The target was a nucleotidyltransferase substrate binding protein of the HI0074 family, from the Bacteroidota/Chlorobiota group: MENDHKDTRWGQGFANFKKAFGQLEKFVNHGSLNEMEEQGLIKAFEYTYELGWKTLQDLLAHKGYQGITGPKPVIEQCFSDGYIADGKGWARIQKSRNLTSHTYNDKTAREIVIGIKSEYVKLLQDLNLKLEAERSGNQGAIFEGE

The starting design was a 65-residue minibinder: SEEEERSRKIWLDVAELYKAIPIGAKGLRDIITFRREHPGKKDLSEEMVDELERMAEEMEKKERQ

Modelled complex:
Amino acid sequence: MENDHKDTRWGQGFANFKKAFGQLEKFVNHGSLNEMEEQGLIKAFEYTYELGWKTLQDLLAHKGYQGITGPKPVIEQCFSDGYIADGKGWARIQKSRNLTSHTYNDKTAREIVIGIKSEYVKLLQDLNLKLEAERSGNQGAIFEGE
Amino acid sequence: SEEEERSRKIWLDVAELYKAIPIGAKGLRDIITFRREHPGKKDLSEEMVDELERMAEEMEKKERQ
């Protein structure tokens, strides 16, 4: 059964998401960052978010959904299906992601960094755990009703 | 200096992880571009920029293979 998820499109996307999330965690765990390091943290957040929702898009396609593309429709369906528990938190992630093209503004960059450290890392970690359970076939036994 | 060594370690760790991501070279290129377009952001040294660029070039060559 483990070989089946490695052969799937969403399984390969999940492997890349895990690597990007590990990078994001490394930045957060370094503690105080200088301004350029904060730009690196924001970039790691961008890629982690992009890989996360695209993995979910592929997971939905694997489950038989058709025509669900783009971050907002994918996140909404995953909230409805229980892959995402905090829909409002993910809306805040998307808002911050949309602001990452404006990080030359020190206030904007700082707000995004605060959001990443105080909230988004945990939401992305929750997604990592949910996708790991899906990959391992453990999806219905322990996490039902969360 | 101690600060330069700390920052270098962070960037090298991050760049190594970028090698494993399908669009990782673009990520390094975006950071390099931001540094060059915002000269007030000098806490990424010229030497580190050069190193990141060399890594991005190597990653781009691998992508074409």

The site was mostly helical. The binder's first helix lay along target Gln23, Lys26, Phe27, His30 and Glu37, and the following loop reached target Asn16. Its second helix crossed target Tyr47, Lys43 and Met36, leading into a loop near target Glu35, Tyr104 and Asp106. All structures and outcomes described here were computed, not measured.

## Mutant 1: D30H

Binder Asp30, in the second helix, packed against target Lys43 and formed a salt bridge with it. With histidine there, the mutant scored below the starting design, which remained the running best. No reliable pose emerged, but a largely neutral histidine would be a poor substitute for a carboxylate beside lysine.

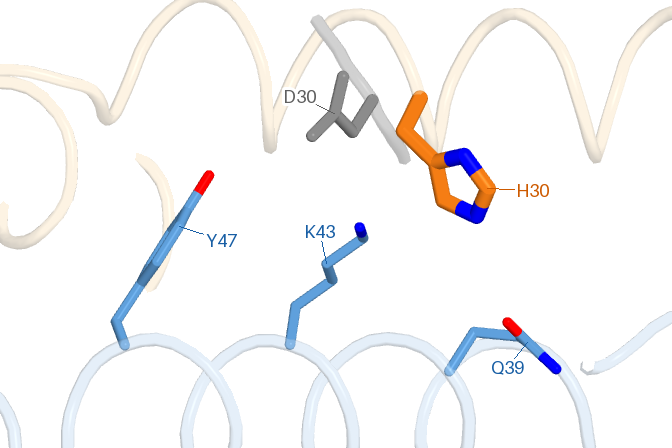
D30H near target Gln39, Lys43 and Tyr47, with the old side chain in gray, the new one in orange and target residues in blue. Throughout, dashed lines are the polar contacts of just the one model drawn; the text counts only contacts that most of the models share.

## Mutant 2: I21V/P22N/K41L/D43E

In the binder's loops, Ile21 touched target Ala20, and Pro22 touched target Asn16. Binder Lys41 paired with target Glu35 and Asp106, while binder Asp43 lay against target Asn34 and Met36. Changing all four brought a large predicted loss, and the mutant was set aside. Its placement was too uncertain to show which mutation mattered.

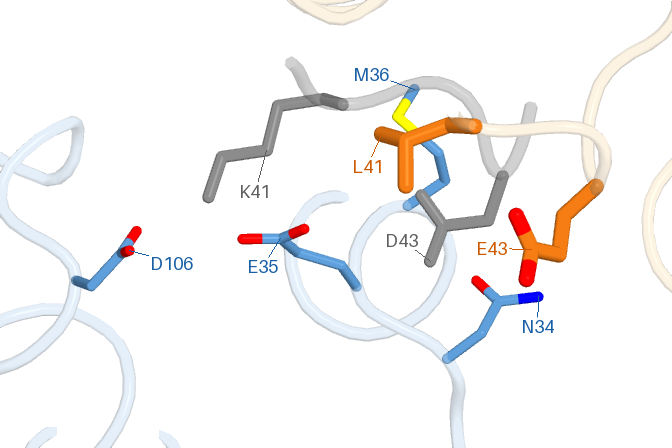
D43E and K41L beside target Asn34, Glu35, Met36 and Asp106.

## Mutant 3: K26L/G27K/K41L

Binder Lys26 grazed target Tyr47, to which the backbone of binder Gly27 hydrogen-bonded, and binder Lys41 made the salt bridges just described. By the model, this mutant was far less likely to bind than the start, which was retained. The complex could not be modelled with confidence. A new lysine near target Lys43 may have been repelled, although that mutation was not isolated.

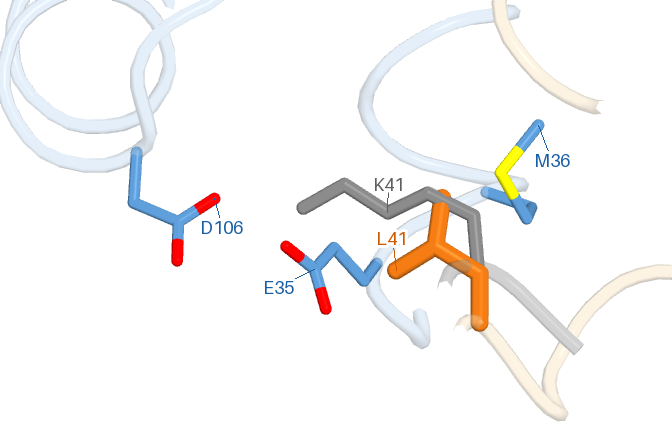
K41L with target Glu35, Met36 and Asp106.

## Mutant 4: I10N

Binder Ile10, in the first helix, rested against the rings of target Phe27 and His30. Asparagine was computed to be unfavorable and was not kept. There was no dependable structure to inspect, but a small polar amide probably covered these rings less well than a hydrocarbon side chain.

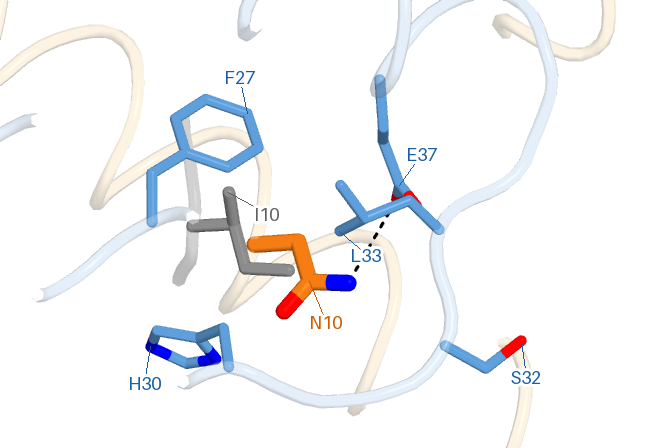
I10N among target Phe27, His30, Leu33 and Glu37.

## Mutant 5: G27F

Binder Gly27, in the second helix, offered only its backbone hydrogen bond to target Tyr47. Phenylalanine produced a large predicted gain, and this mutant became the running best.

The new ring packed against target Lys43, Ala44 and Tyr47, while binder Lys26 and Asp30 gained hydrogen bonds to that tyrosine. The ring probably filled a space that glycine had left empty, lined by a methyl group, an aromatic ring and the nonpolar stem of a lysine. Replacing glycine may also have steadied the helix.

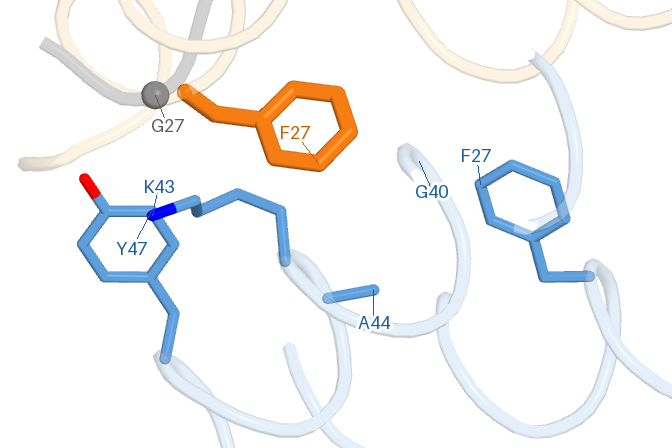
G27F among target Phe27, Gly40, Lys43, Ala44 and Tyr47.

## Mutant 6: F27R

Arginine replaced binder Phe27, the ring lying against target Lys43, Ala44 and Tyr47. The mutation was expected to hurt greatly, so phenylalanine stayed. No convincing pose was found. Size alone seemed insufficient here, since arginine would bring a positive charge into a largely nonpolar space beside target Lys43.

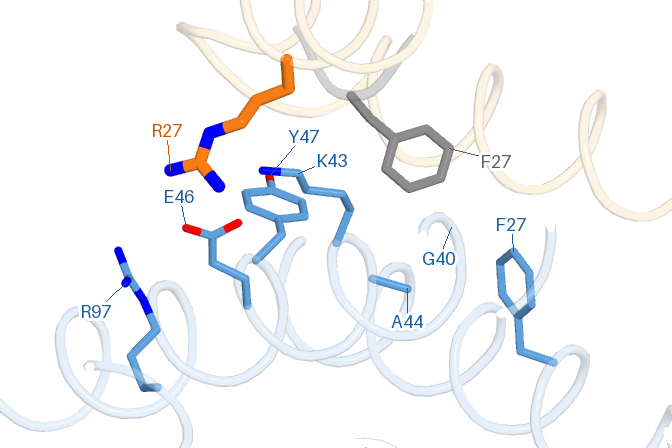
F27R with target Phe27, Lys43, Ala44, Glu46, Tyr47 and Arg97.

## Mutant 7: I10L/G40E/D43G

Binder Ile10 touched target Phe27, His30 and Glu37, and binder Gly40 had no steady partner. Binder Asp43 hydrogen-bonded to the backbone of target Glu35 but sat near its negative charge. The mutant scored above the running best and replaced it.

Binder Leu10 extended its packing to target Lys26, whereas Glu40 and Gly43 only brushed the target. Binder Arg6 switched from target Glu37 to His30, and binder Lys41 lost its salt bridge to target Glu35. Better packing or relief of repulsion could have contributed, but the effects were not separated.

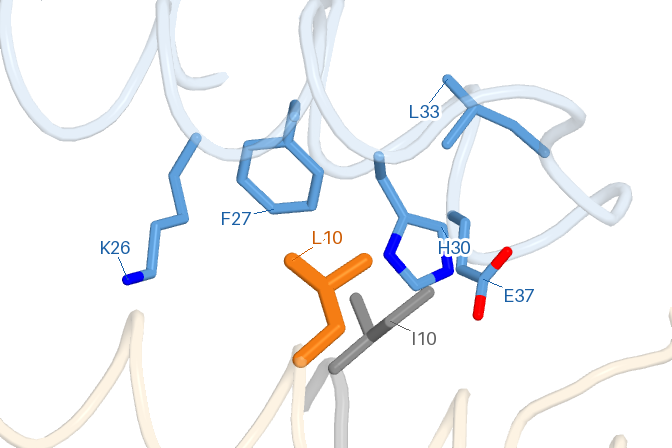
I10L beside target Lys26, Phe27, His30 and Glu37.

## Mutant 8: D13T

Binder Asp13, in the first helix, packed against target Lys26, at this stage without the salt bridge seen at the start. Threonine was expected to help and was carried forward. It touched the same lysine, so the contacts did not explain the difference.

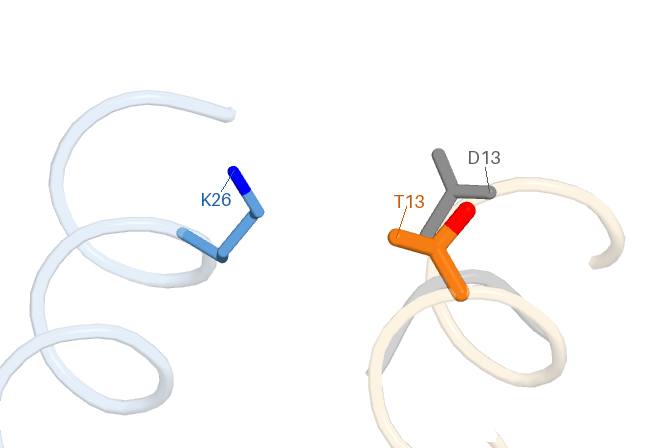
D13T next to target Lys26.

## Mutant 9: V14A/D30E/K42Y

Binder Val14 touched target Phe27, binder Asp30 engaged target Lys43 and Tyr47, and the backbone of binder Lys42 bonded to target Glu35 and Met36. The combination gave a predicted loss and was dropped.

Binder Glu30 kept both partners but approached the like charge of target Glu46. Binder Ala14 and Tyr42 added contacts with target Gln23 and Asn34, respectively, yet binder Trp11, Pro22 and Ile23 each lost packing. Repulsion or a shifted fit may have outweighed the additions.

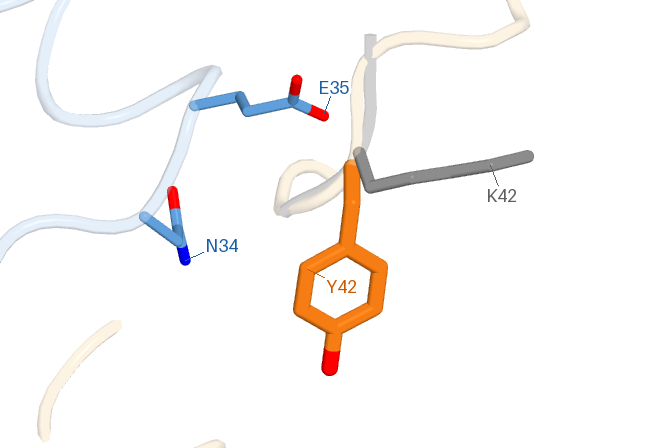
K42Y near target Asn34 and Glu35.

## Mutant 10: A20E

Binder Ala20, in the first loop, hydrogen-bonded through its backbone to target Lys19. The glutamate mutant scored about level with the running best and was not adopted. It preserved that bond and packed against the lysine without forming a salt bridge, suggesting that merely placing opposite charges nearby offered little.

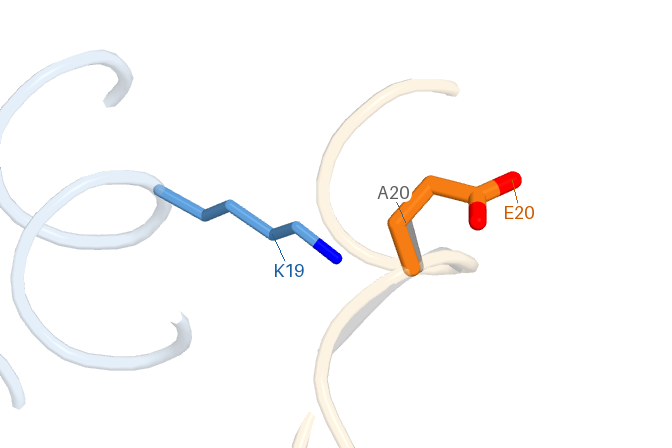
A20E beside target Lys19.

## Mutant 11: L10F/D30R/F34A/K42R

Binder Leu10 covered the patch around target Phe27, and binder Asp30 paired with target Lys43. Binder Phe34 spanned target Met36, Gln39, Thr103 and Tyr104, while binder Lys42 contributed backbone bonds. This mutant scored far below the running best, which stood.

Binder Ala34 barely reached target Met36, and binder Arg30 gained a salt bridge to target Glu46 but lay close to positive target Lys43. Binder Phe10 kept most of the earlier packing, and Arg42 kept the backbone bonds. The missing ring and reversed charge were the likeliest causes.

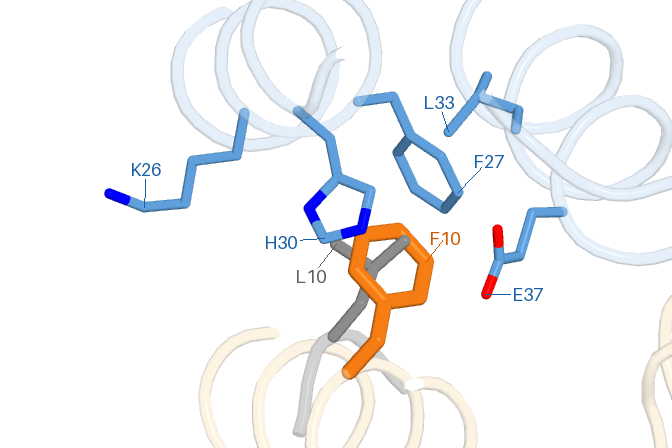
L10F among target Lys26, Phe27, His30 and Glu37.

## Mutant 12: T13D/L17G/A20E/I21N

Binder Thr13 touched target Lys26, and binder Leu17 touched target Gln23 and Lys26. Binder Ala20 bonded to target Lys19, while binder Ile21 lay against target Lys19 and Ala20. Together the mutations were computed to be favorable, and all four entered the running best.

The restored binder Asp13 formed a salt bridge and a backbone hydrogen bond with target Lys26. Binder Asn21 bonded to the backbone of target Asn16, and binder Tyr18 reached target Ala20, while binder Gly17 and Glu20 made only glancing contacts. The new polar interactions may have outweighed the lost packing. Since threonine had earlier scored above aspartate, the preference at position 13 may have depended on its neighbors.

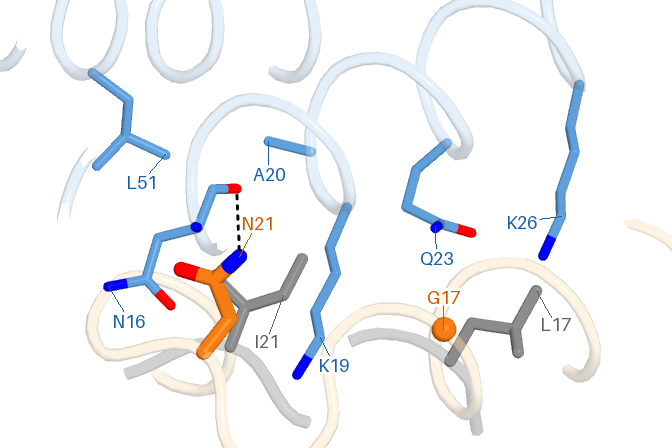
I21N and L17G with target Asn16, Lys19, Ala20, Gln23 and Lys26.

## Mutant 13: R6K/L10F/I23P

Binder Arg6 bonded to the backbone of target His30, binder Leu10 packed around target Phe27, and binder Ile23 touched target Tyr47. The model found binding about equally likely after these changes, so the running best was retained. All three replacements kept their packing partners, although binder Lys6 lacked the hydrogen bond. Position 10 appeared to tolerate a larger hydrophobic side chain.

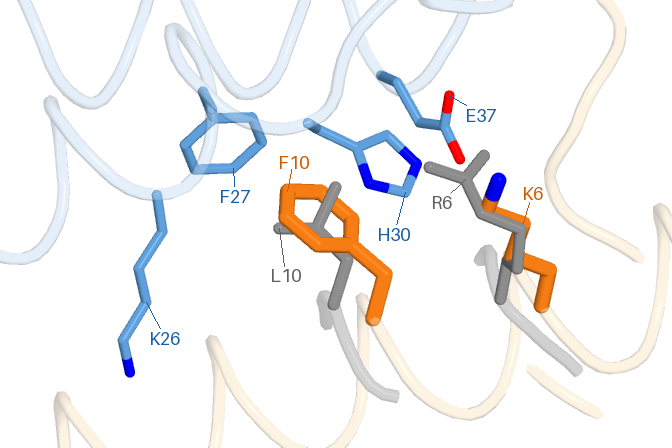
L10F and R6K near target Lys26, Phe27, His30 and Glu37.

## Mutant 14: L10Q/V14N/D30N/F34Y

Binder Leu10 and Val14 both lay against target Lys26 and Phe27. Binder Asp30 paired with target Lys43, and binder Phe34 reached from target Met36 to Tyr104. The predicted loss was large, and none of the mutations was kept.

Binder Gln10, Asn14 and Tyr34 made hydrogen bonds to target His30, Gln23 and Gln39, respectively. However, Gln10 gave up most of the leucine's packing, Tyr34 left target Thr103 and Tyr104, and binder Asn30 could not form the salt bridge. Because polar groups must shed water to pair, the new bonds probably did not repay these losses.

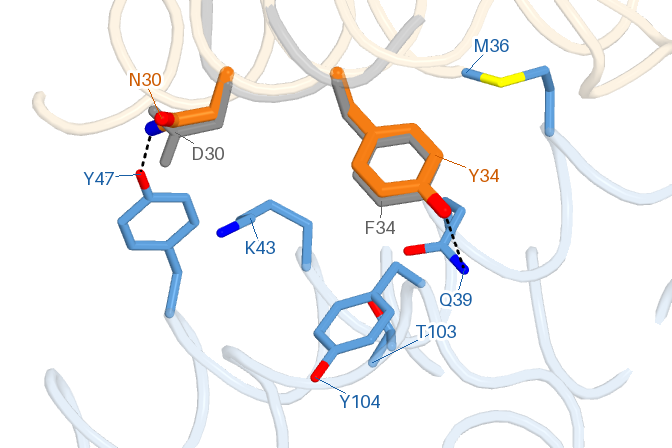
F34Y and D30N with target Met36, Gln39, Lys43, Tyr47, Thr103 and Tyr104.

## Mutant 15: L44I

Binder Leu44, in the second loop, rested on target Met36. Isoleucine was computed to be roughly neutral, and leucine stayed. The isomer touched the same methionine, apparently supplying equivalent nonpolar surface, while binder Gly43 gained a backbone hydrogen bond to target Asn34.

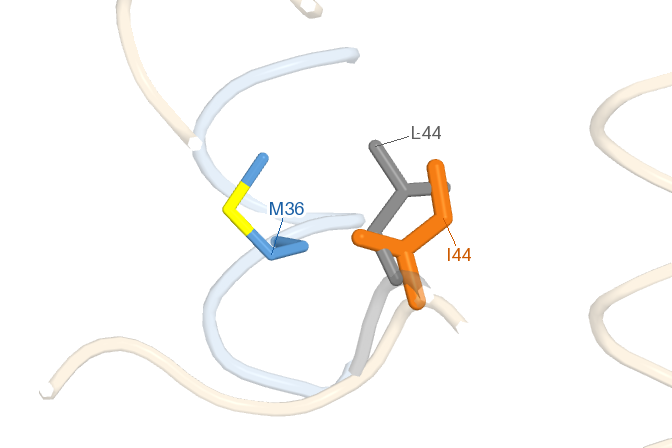
L44I beside target Met36.

## Mutant 16: K41L

Binder Lys41 packed against target Glu35 and Tyr104, bonded to the latter's backbone and formed a salt bridge with target Asp106. Leucine brought no clear predicted gain or loss and was not adopted. It packed against target Glu35, Met36 and Tyr104, perhaps compensating for the missing polar bonds. This cautioned against blaming K41L alone for mutants 2 and 3, although their background differed.

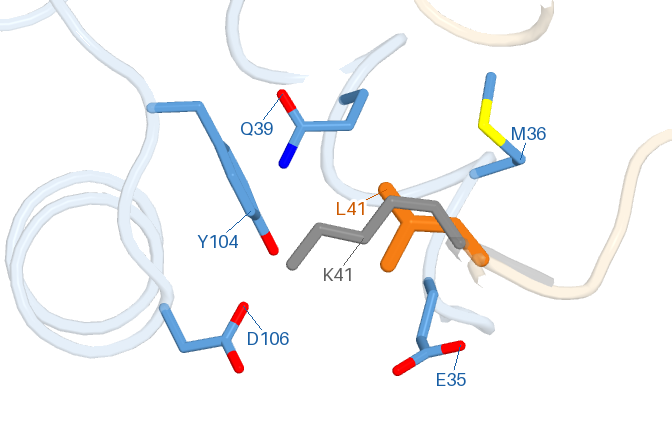
K41L among target Glu35, Met36, Gln39, Tyr104 and Asp106.

## Mutant 17: V14H

Binder Val14 touched target Lys26 and Phe27. Histidine was expected neither to help nor to hurt appreciably, leaving the running best unchanged. It kept those contacts and hydrogen-bonded to target Gln23 and His30. Meanwhile, binder Arg6 moved from target His30 to Glu37 and binder Leu10 lost contact with target Lys26, so the changes may have cancelled.

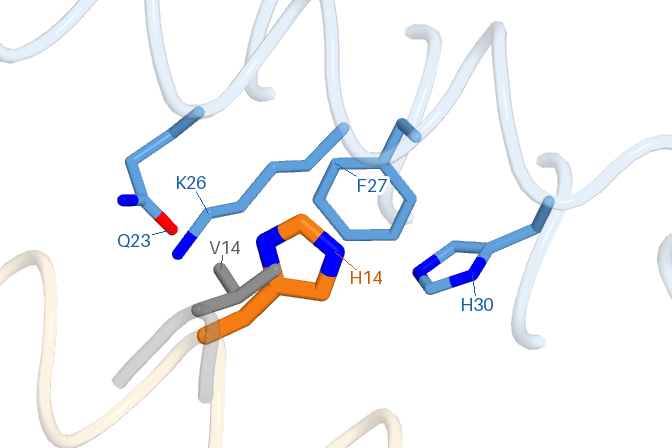
V14H with target Gln23, Lys26, Phe27 and His30.

## Mutant 18: P22N

Binder Pro22, in the first loop, lay against target Asn16. With asparagine the design scored about the same, and proline was retained. The new residue kept the contact and added a backbone hydrogen bond to the same partner, suggesting that the proline ring was not essential.

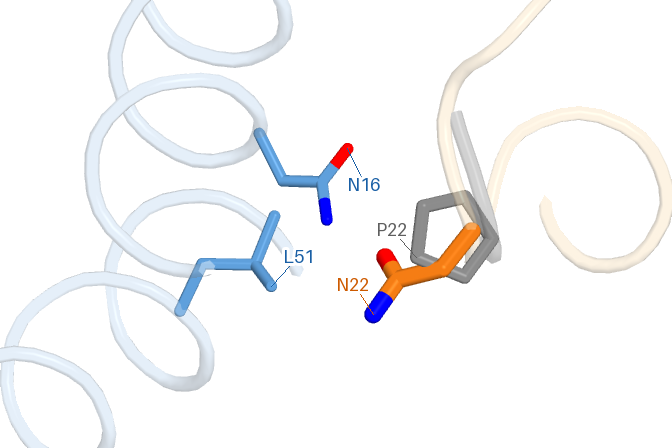
P22N near target Asn16 and Leu51.

## Mutant 19: R6K/G17S/P22G/I32L

Binder Arg6 engaged target His30, and binder Pro22 touched target Asn16. Binder Gly17 only skimmed the target, and binder Ile32 had no lasting contact. By the model, this mutant was less likely to bind, and it was set aside.

Binder Ser17 gained hydrogen bonds to target Gln23 and Lys26, but binder Lys6 scarcely reached target His30, and neither Gly22 nor Leu32 held the target steadily. Binder Asn21 lost its bond to target Asn16, and binder Phe27 lost contact with target Ala44. A more flexible first loop may have loosened the fit.

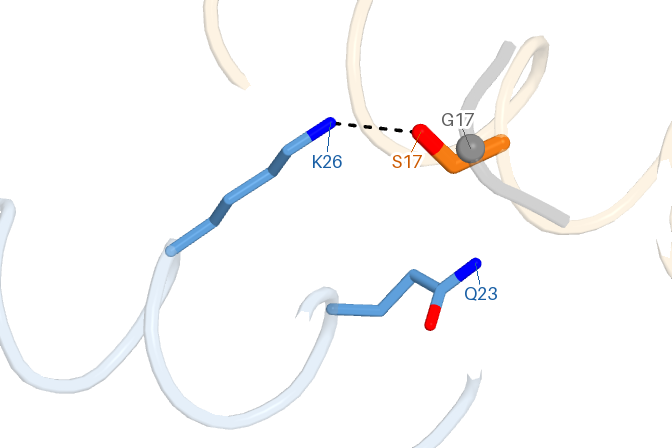
G17S beside target Gln23 and Lys26.

## The best design and what the predictions favored

Mutant 12 was the best overall and scored far above the start. It carried I10L/L17G/A20E/I21N/G27F/G40E/D43G, giving the sequence: SEEEERSRKLWLDVAEGYKENPIGAKFLRDIITFRREHPEKKGLSEEMVDELERMAEEMEKKERQ

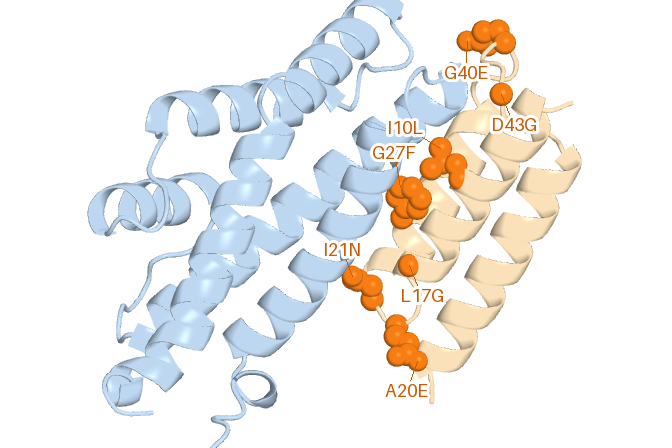
The final complex, with the target in pale blue, the binder in pale orange and side chains that differ from the start as orange spheres.

The predictions most clearly favored phenylalanine at binder position 27, lying against target Phe27, Gly40, Lys43, Ala44 and Tyr47. Beside it they favored aspartate at binder position 30, paired with target Lys43. Binder position 10 called for a hydrophobic side chain, such as leucine, against target Phe27 and His30. Phenylalanine at binder position 34, between target Met36 and Tyr104, also appeared valuable, although it was changed only alongside other residues.

Around this core, the favored design had binder Asp13 paired with target Lys26, binder Asn21 bonded to target Asn16, and no acid at binder position 43, all features that arrived in combined mutations. Binder Trp11 packed broadly but was never varied. Binder positions 14, 20, 22, 41 and 44 each accepted a single substitution with little predicted effect.

The predictions argued against glycine or a positive charge at binder position 27, polar amides at position 10, and removing or reversing the charge at position 30. Extra hydrogen bonds at the edge of the site often brought no predicted gain, and did not appear to make up for lost hydrophobic packing at its center.